# Side chains at the interface of a nanobody and a bacterial toxin

The target is a bacterial toxin with the sequence: MMAYTLVISPVARDDLKQIYQYGALNWGISRATSYLEHIKEQLWHLTEHPEMGVMRDELLPAMRSLSVDSHVVFYRLQELQVQIVRVLHARQDPQLHIK

The starting binder is a nanobody (VHH) with the sequence: EVQLVESGGGLVQPGGSLRLSCAASGFTISSYLMSWVRQAPGKGLEWIGRIFRRGTTDYNPSLKSLVTISRDNSKNTLYLQMNSLRAEDTATYYCARVYIDDSWDGEVWRDRPDYWGQGTTVTVSS

A model of the two together, with the target as the first chain:
């Protein structure tokens, strides 16, 4: 059985915390929790559909991205792992934040 | 007292369809990630799919075209629709409640089924 493991980098965990904190402050806890839950669902979805994201080799080798509402999840596939590298707002320049 | 009771199994002819039910008590099914798993005789467990709290579904790619997971929140019941059944689909089918703490953001995440049903047996045979 070849199931992908979901691995979330320390920086990506901070990205998720900041997304939640921003939302809780600006939209309230209920909406922020629902939004974070939606992002987490998409991360779990990648464990069964690891290639659904767009290839982003121009950023780093083997990099892929998946848009989730106003954010983009940047990940790579390695050693049967979905490695979540960053979760950035769609308006952020990934060239400045990935490396 | 958390309980999960599967039903709807039985003998079905190849090419047939069957809908399994999982009646939940002691908790609200829409508050948890729920999954279906099966075990063919003499084989290990095979994950079928899951339904998230928000109602979206995710499936084992090898089974996606054959199965559909749904729920009826008013009956607190989870369903597994299976179509175009073949002999290799003969198995005991289980539903499970999967717990993920939403305050948890550890580095490696794993599914953790915390309650299982007793299973319902499906036999696909002429």

The site combines a target strand, T5 to I8, with helical surfaces around R13 to K17 and S34 to E48, and the loop residues M1 and H49. Numbering runs sequentially along each chain and follows no antibody scheme. Every structure and binding outcome here is computed, not measured.

Each design makes one mutation in the working design, the best variant up to that point. The starting nanobody has no reliably predicted position on the toxin.

## The CDR3 loop and the charged contacts

Were the binder to take on R110->F in CDR3, the predicted result would be a loss of binding. Neither version is placed with confidence, so contacts cannot explain the difference, and R110 stays.

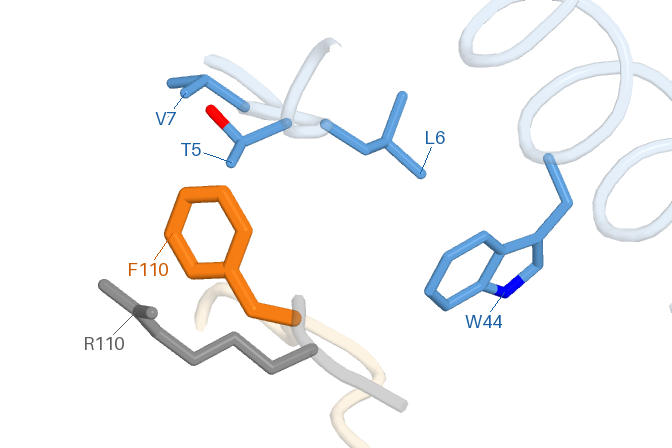
R110->F near target T5, L6, V7 and W44, with the old side chain gray, the new one orange and target residues blue. In every panel, a dashed line is a polar contact in that particular model; only those that persist from model to model count as bonds in the text.

The next design carries G106->S, also in CDR3. Predicted outcome: a gain of affinity. The binder now has a credible placement, in which S106 only grazes target I8 and R13. Such light contact explains little, but serine is less flexible than glycine and may steady the loop. This becomes the working design.

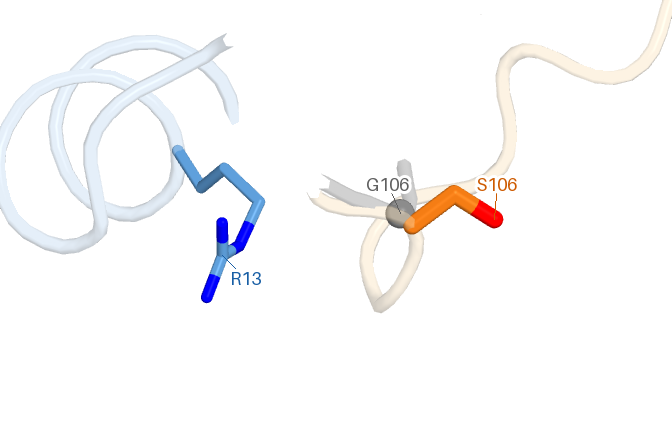
G106->S beside target R13.

For R54->G in CDR2, predicted binding is far lower. R54 lies against target H38 and E41 and forms a salt bridge with the latter. Glycine offers neither reach nor charge, which probably explains why the placement becomes uncertain. R54 is kept.

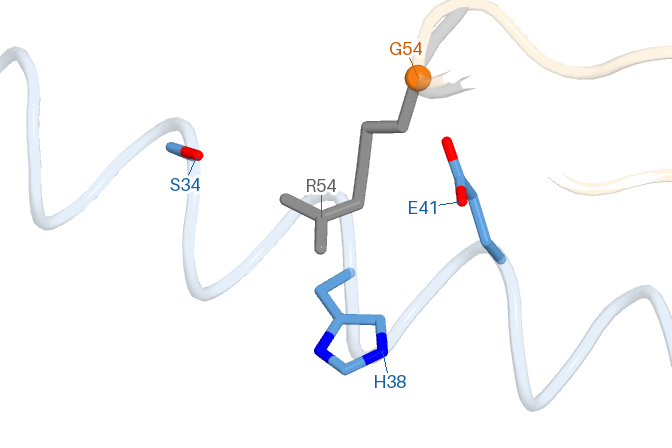
R54->G laid onto the earlier design's pose, with target S34, H38 and E41.

What D102->N does in CDR3 is sharply reduce predicted binding. D102 holds target K40 through packing, a backbone hydrogen bond and a salt bridge. Asparagine has nearly the same shape yet yields no reliable complex, suggesting that the negative charge matters. D102 remains.

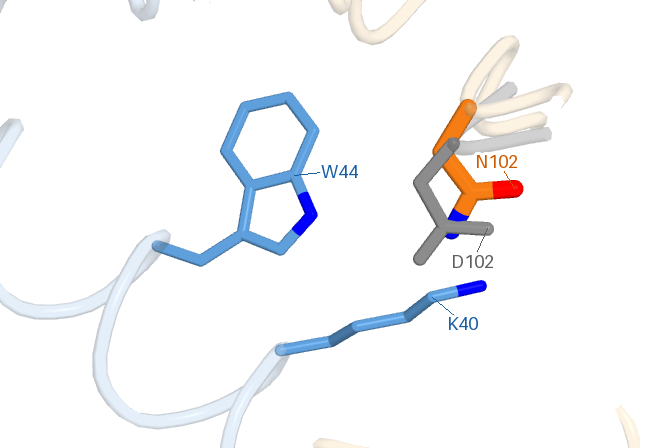
D102->N with target K40 and W44.

Were CDR3 to take on E107->T, the expected result would be weaker binding. The main-chain hydrogen bond with target I8 survives, and binder W104 gains a backbone hydrogen bond to target R13. These contacts do not account for the decline, and the mutation is dropped.

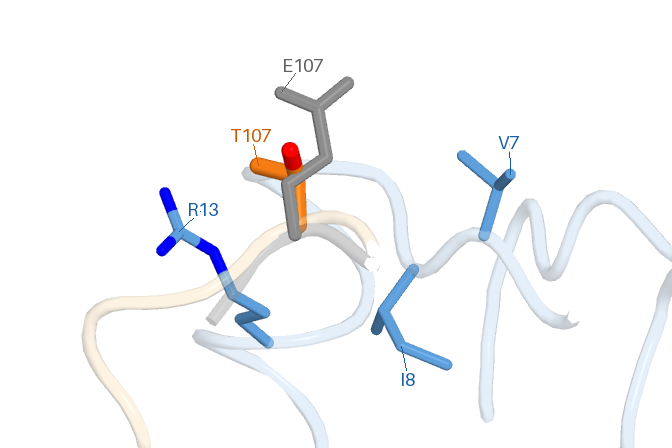
E107->T with target V7, I8 and R13.

Another design places E107->W at the same position. Predicted outcome: a loss of affinity. Tryptophan keeps the bond with target I8 and adds packing against S9 and P10, while binder W104 gains packing and a backbone hydrogen bond with target R13. However, W104 leaves target Y20, binder R50 stops packing against target W44, and binder D102 loses its backbone bond to target K40. The losses apparently outweigh the gains, so E107 stays.

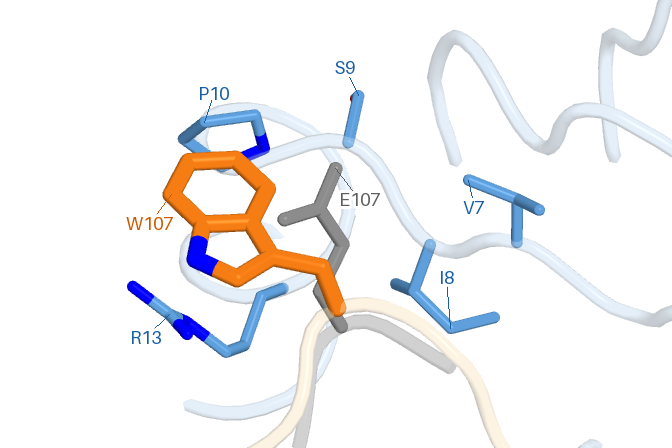
E107->W with target V7, I8, S9, P10 and R13.

For R110->Y, modelled binding is about steady. Either side chain only brushes target W44, so little packing seems to be at stake. Elsewhere, binder D102 comes close to the like charge of target E37, at no evident net cost. The working design is unchanged.

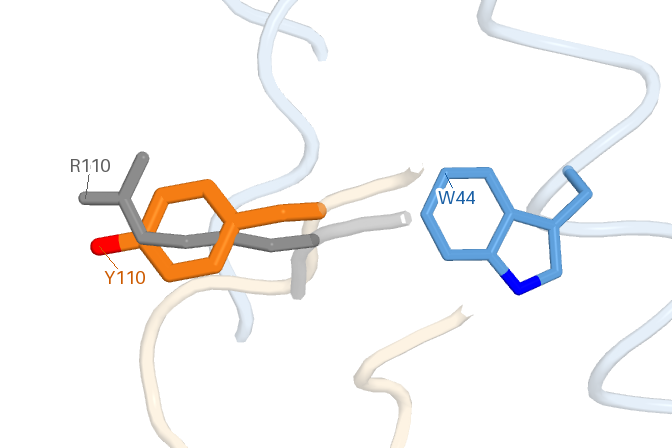
R110->Y beside target W44.

## The surface around target W44

What W109->Y does in CDR3 is greatly reduce predicted binding. W109 pairs its backbone with target L6 and nestles among L6, I8, L16, K40, L43 and W44, spanning strand and helices. Tyrosine is aromatic but smaller, and probably cannot fill this largely hydrophobic space. Its placement is uncertain, and W109 stays.

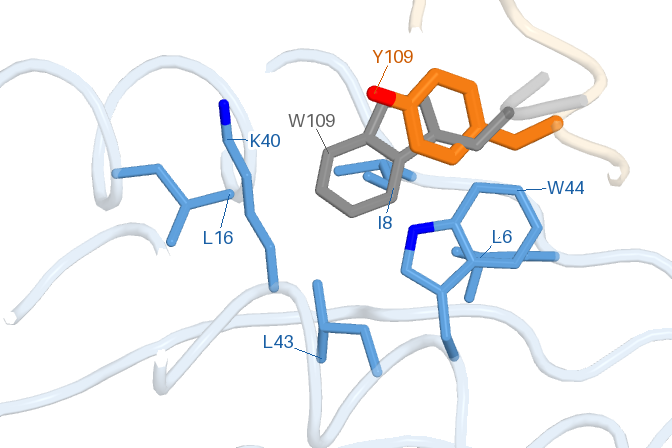
W109->Y among target L6, I8, L16, K40, L43 and W44.

In CDR2, a design carries F52->Q. Predicted outcome: a large loss of affinity. The F52 ring rests against target E41, W44 and H45. Flexible, polar glutamine is presumably a poor substitute for a flat face beside the target's rings, and no dependable complex emerges. F52 is retained.

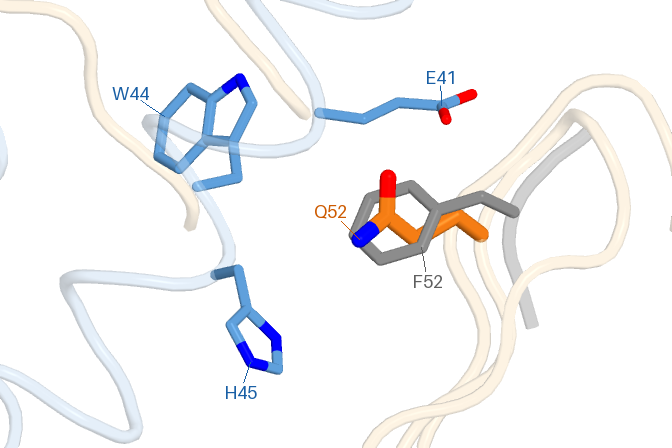
F52->Q with target E41, W44 and H45.

For W109->L, predicted binding is far lower. Leucine is hydrophobic, but likely too small to reach from target L6 and I8 across to L43 and W44 as tryptophan does. The binder's position becomes unclear, and the mutation is set aside.

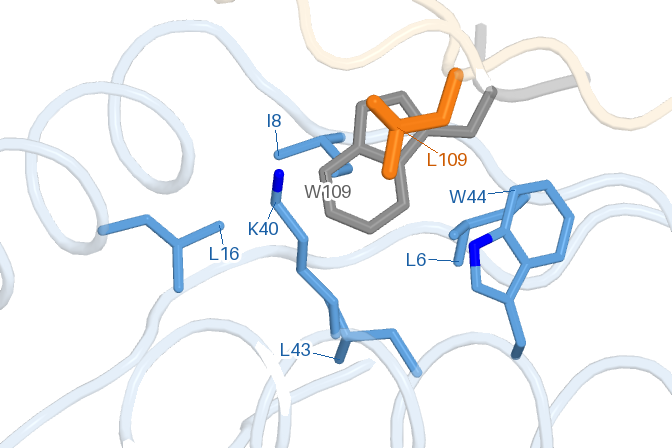
W109->L among target L6, I8, L16, K40, L43 and W44.

What W109->I does is severely weaken expected binding, again leaving no trustworthy placement. Together, tyrosine, leucine and isoleucine suggest that neither aromatic nor hydrophobic character is enough without the breadth of the indole ring. The working design keeps W109.

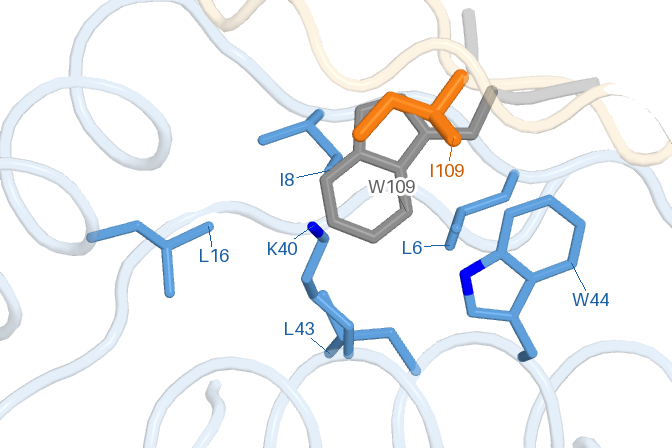
W109->I among target L6, I8, L16, K40, L43 and W44.

Were CDR2 to take on R50->H, the predicted result would be a large loss of binding. R50 lies against target W44 and hydrogen-bonds to its backbone and to target T47. Histidine is probably too short to make these bonds. The complex becomes uncertain, and R50 stays.

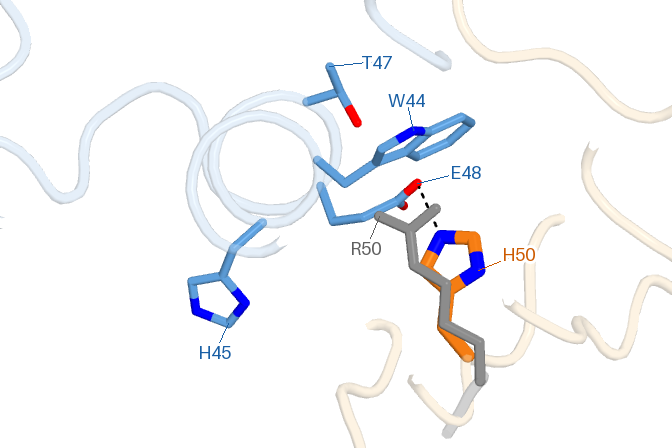
R50->H with target W44, H45, T47 and E48.

A CDR3 design carries D111->P. Predicted outcome: a steep loss of affinity. D111 sits against target W44, whereas the proline variant cannot be placed reliably. Proline restricts the backbone and removes its amide hydrogen, so it may distort the loop near binder W109. D111 is kept.

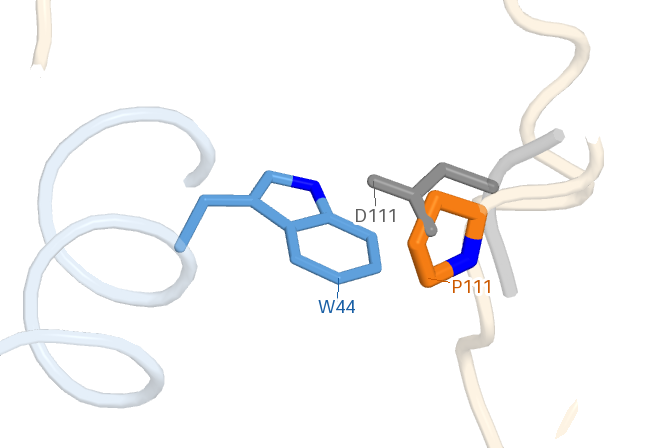
D111->P beside target W44.

For R54->T, computed binding is much lower, with no convincing placement. Threonine can form hydrogen bonds but, like glycine, lacks the length and charge that arginine brings to target H38 and E41. That shared shortfall may explain both results, and R54 remains.

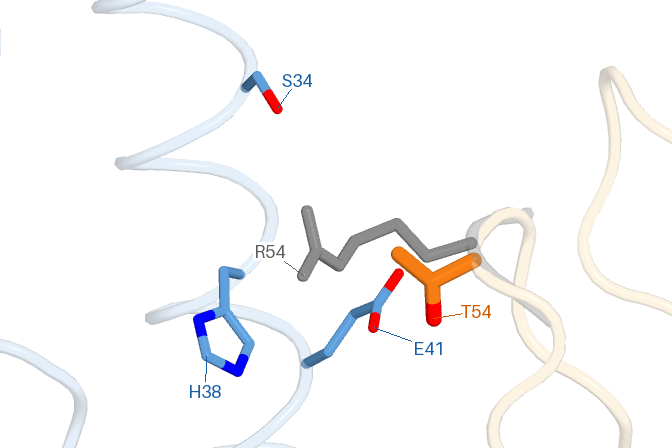
R54->T laid onto the earlier design's pose, with target S34, H38 and E41.

What R50->V does is sharply reduce predicted binding, leaving the complex ill defined. Valine's side chain cannot hydrogen-bond to target T47 or the W44 backbone. Read alongside histidine, it suggests that this position needs a long hydrogen-bond donor, so R50 is retained.

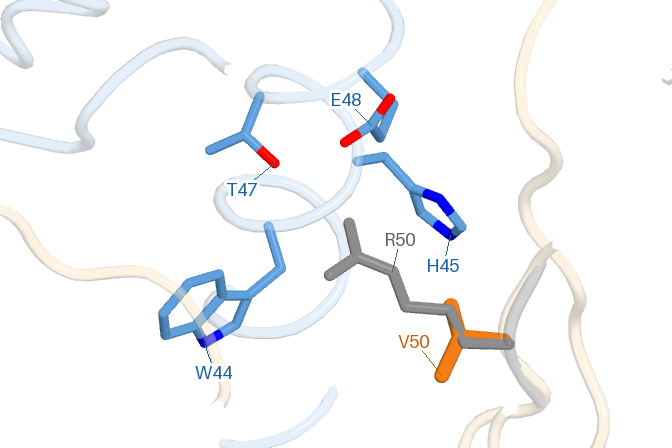
R50->V with target W44, H45, T47 and E48.

## The flanks near target H45 and L16

Were CDR2 to take on T56->S, the predicted result would be an improvement in binding. Serine keeps threonine's hydrogen bond to target E41 and adds one to H45, perhaps because the hydroxyl turns more freely without a neighbouring methyl. Binder R54 gains a hydrogen bond to target S34, although binder R50 loses its packing against target W44. S56 joins S106 in the working design.

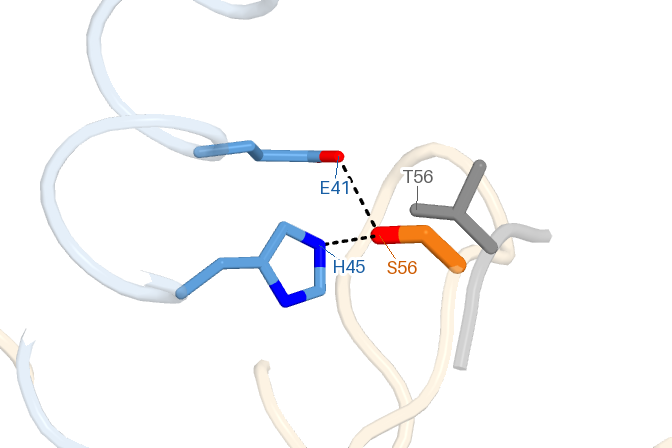
T56->S with target E41 and H45.

The next design revisits E107->W, now alongside S56. Predicted outcome: a large loss of affinity. E107 pairs its backbone with target I8, but the tryptophan variant has no reliable placement, so contacts cannot show why the penalty exceeds the earlier one. E107 stays.

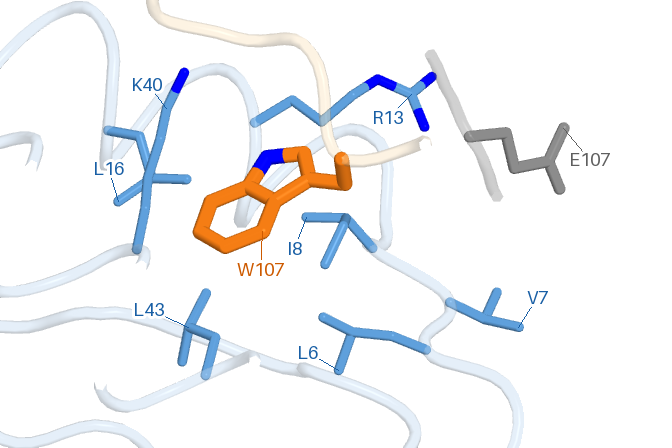
E107->W laid onto the earlier design's pose, with target L6, V7, I8, R13, L16, K40 and L43.

For W104->L in CDR3, predicted binding is far higher. Tryptophan lies against target L16, K17, Y20 and L36. Leucine keeps L16 and K17, exchanges Y20 and L36 for K40, and adds a backbone hydrogen bond to target R13. Binder D105 also gains a salt bridge with target K17. The smaller side chain plausibly lets the loop settle where these polar contacts can form. L104 enters the working design.

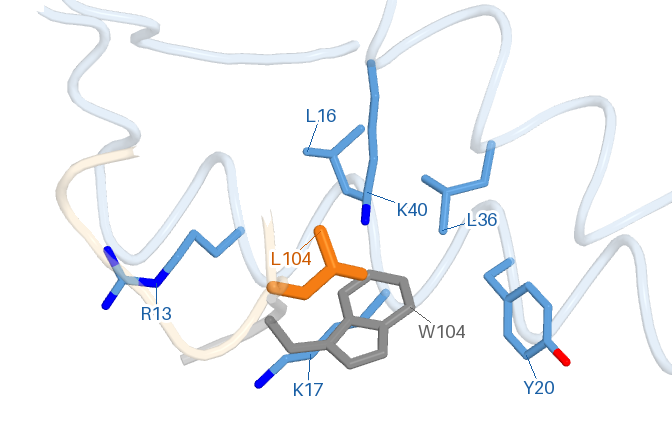
W104->L with target R13, L16, K17, Y20, L36 and K40.

What F52->Y does is greatly reduce predicted binding. Tyrosine adds only a hydroxyl to the ring that meets target E41, W44 and H45, yet the placement becomes uncertain. Considered with glutamine, it points to a snug site that tolerates polar groups poorly. F52 is kept.

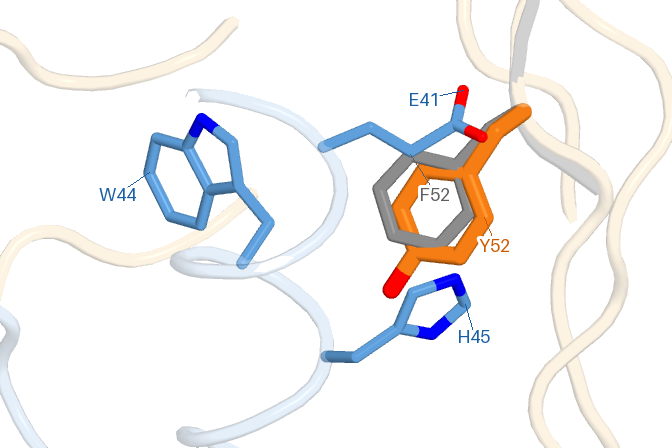
F52->Y laid onto the earlier design's pose, with target E41, W44 and H45.

## The whole interface

The best design overall combines T56->S, W104->L and G106->S. It has a confidently modelled interface and is predicted to bind far better than the starting nanobody.

Its sequence is: EVQLVESGGGLVQPGGSLRLSCAASGFTISSYLMSWVRQAPGKGLEWIGRIFRRGSTDYNPSLKSLVTISRDNSKNTLYLQMNSLRAEDTATYYCARVYIDDSLDSEVWRDRPDYWGQGTTVTVSS

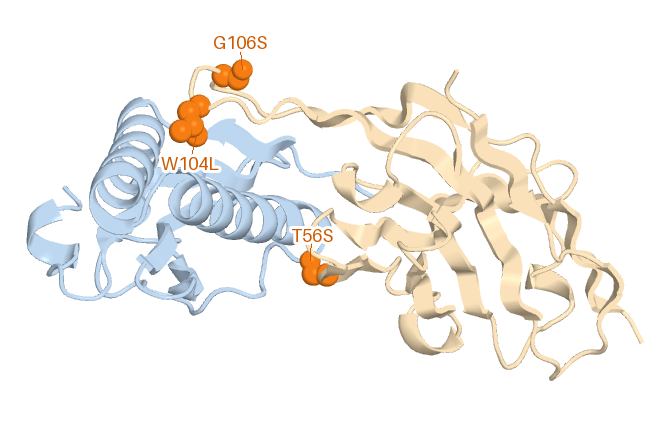
The final complex, with the target pale blue, the binder pale orange and side chains that differ from the start as orange spheres.

The predictions favor a binder that surrounds target W44 and pairs its backbone with the strand at target L6 and I8. In CDR3, this means the full tryptophan ring at 109, a negative charge at 102 facing target K40, and leucine in preference to tryptophan at 104, beside the D105 salt bridge to target K17. Serine is favored over glycine at 106, and glutamate over threonine or tryptophan at 107. Position 110 makes little contact and accepts arginine or tyrosine, although phenylalanine fares worse in the uncertain starting design.

In CDR2, the predictions favor a long hydrogen-bond donor at R50, a nonpolar ring at F52, arginine's reach at R54 and a small hydroxyl at S56. Other contacts are modelled but untested by mutation: binder R53 pairs with target E37, binder D58 bonds to target H45 and H49, binder I100 meets target W44, and framework residues W47, N60 and P61 gather around target M1.

The changes to avoid, on these predictions, are shortening binder R50 or R54, adding polarity at F52, neutralizing D102, shrinking W109 and placing proline at 111.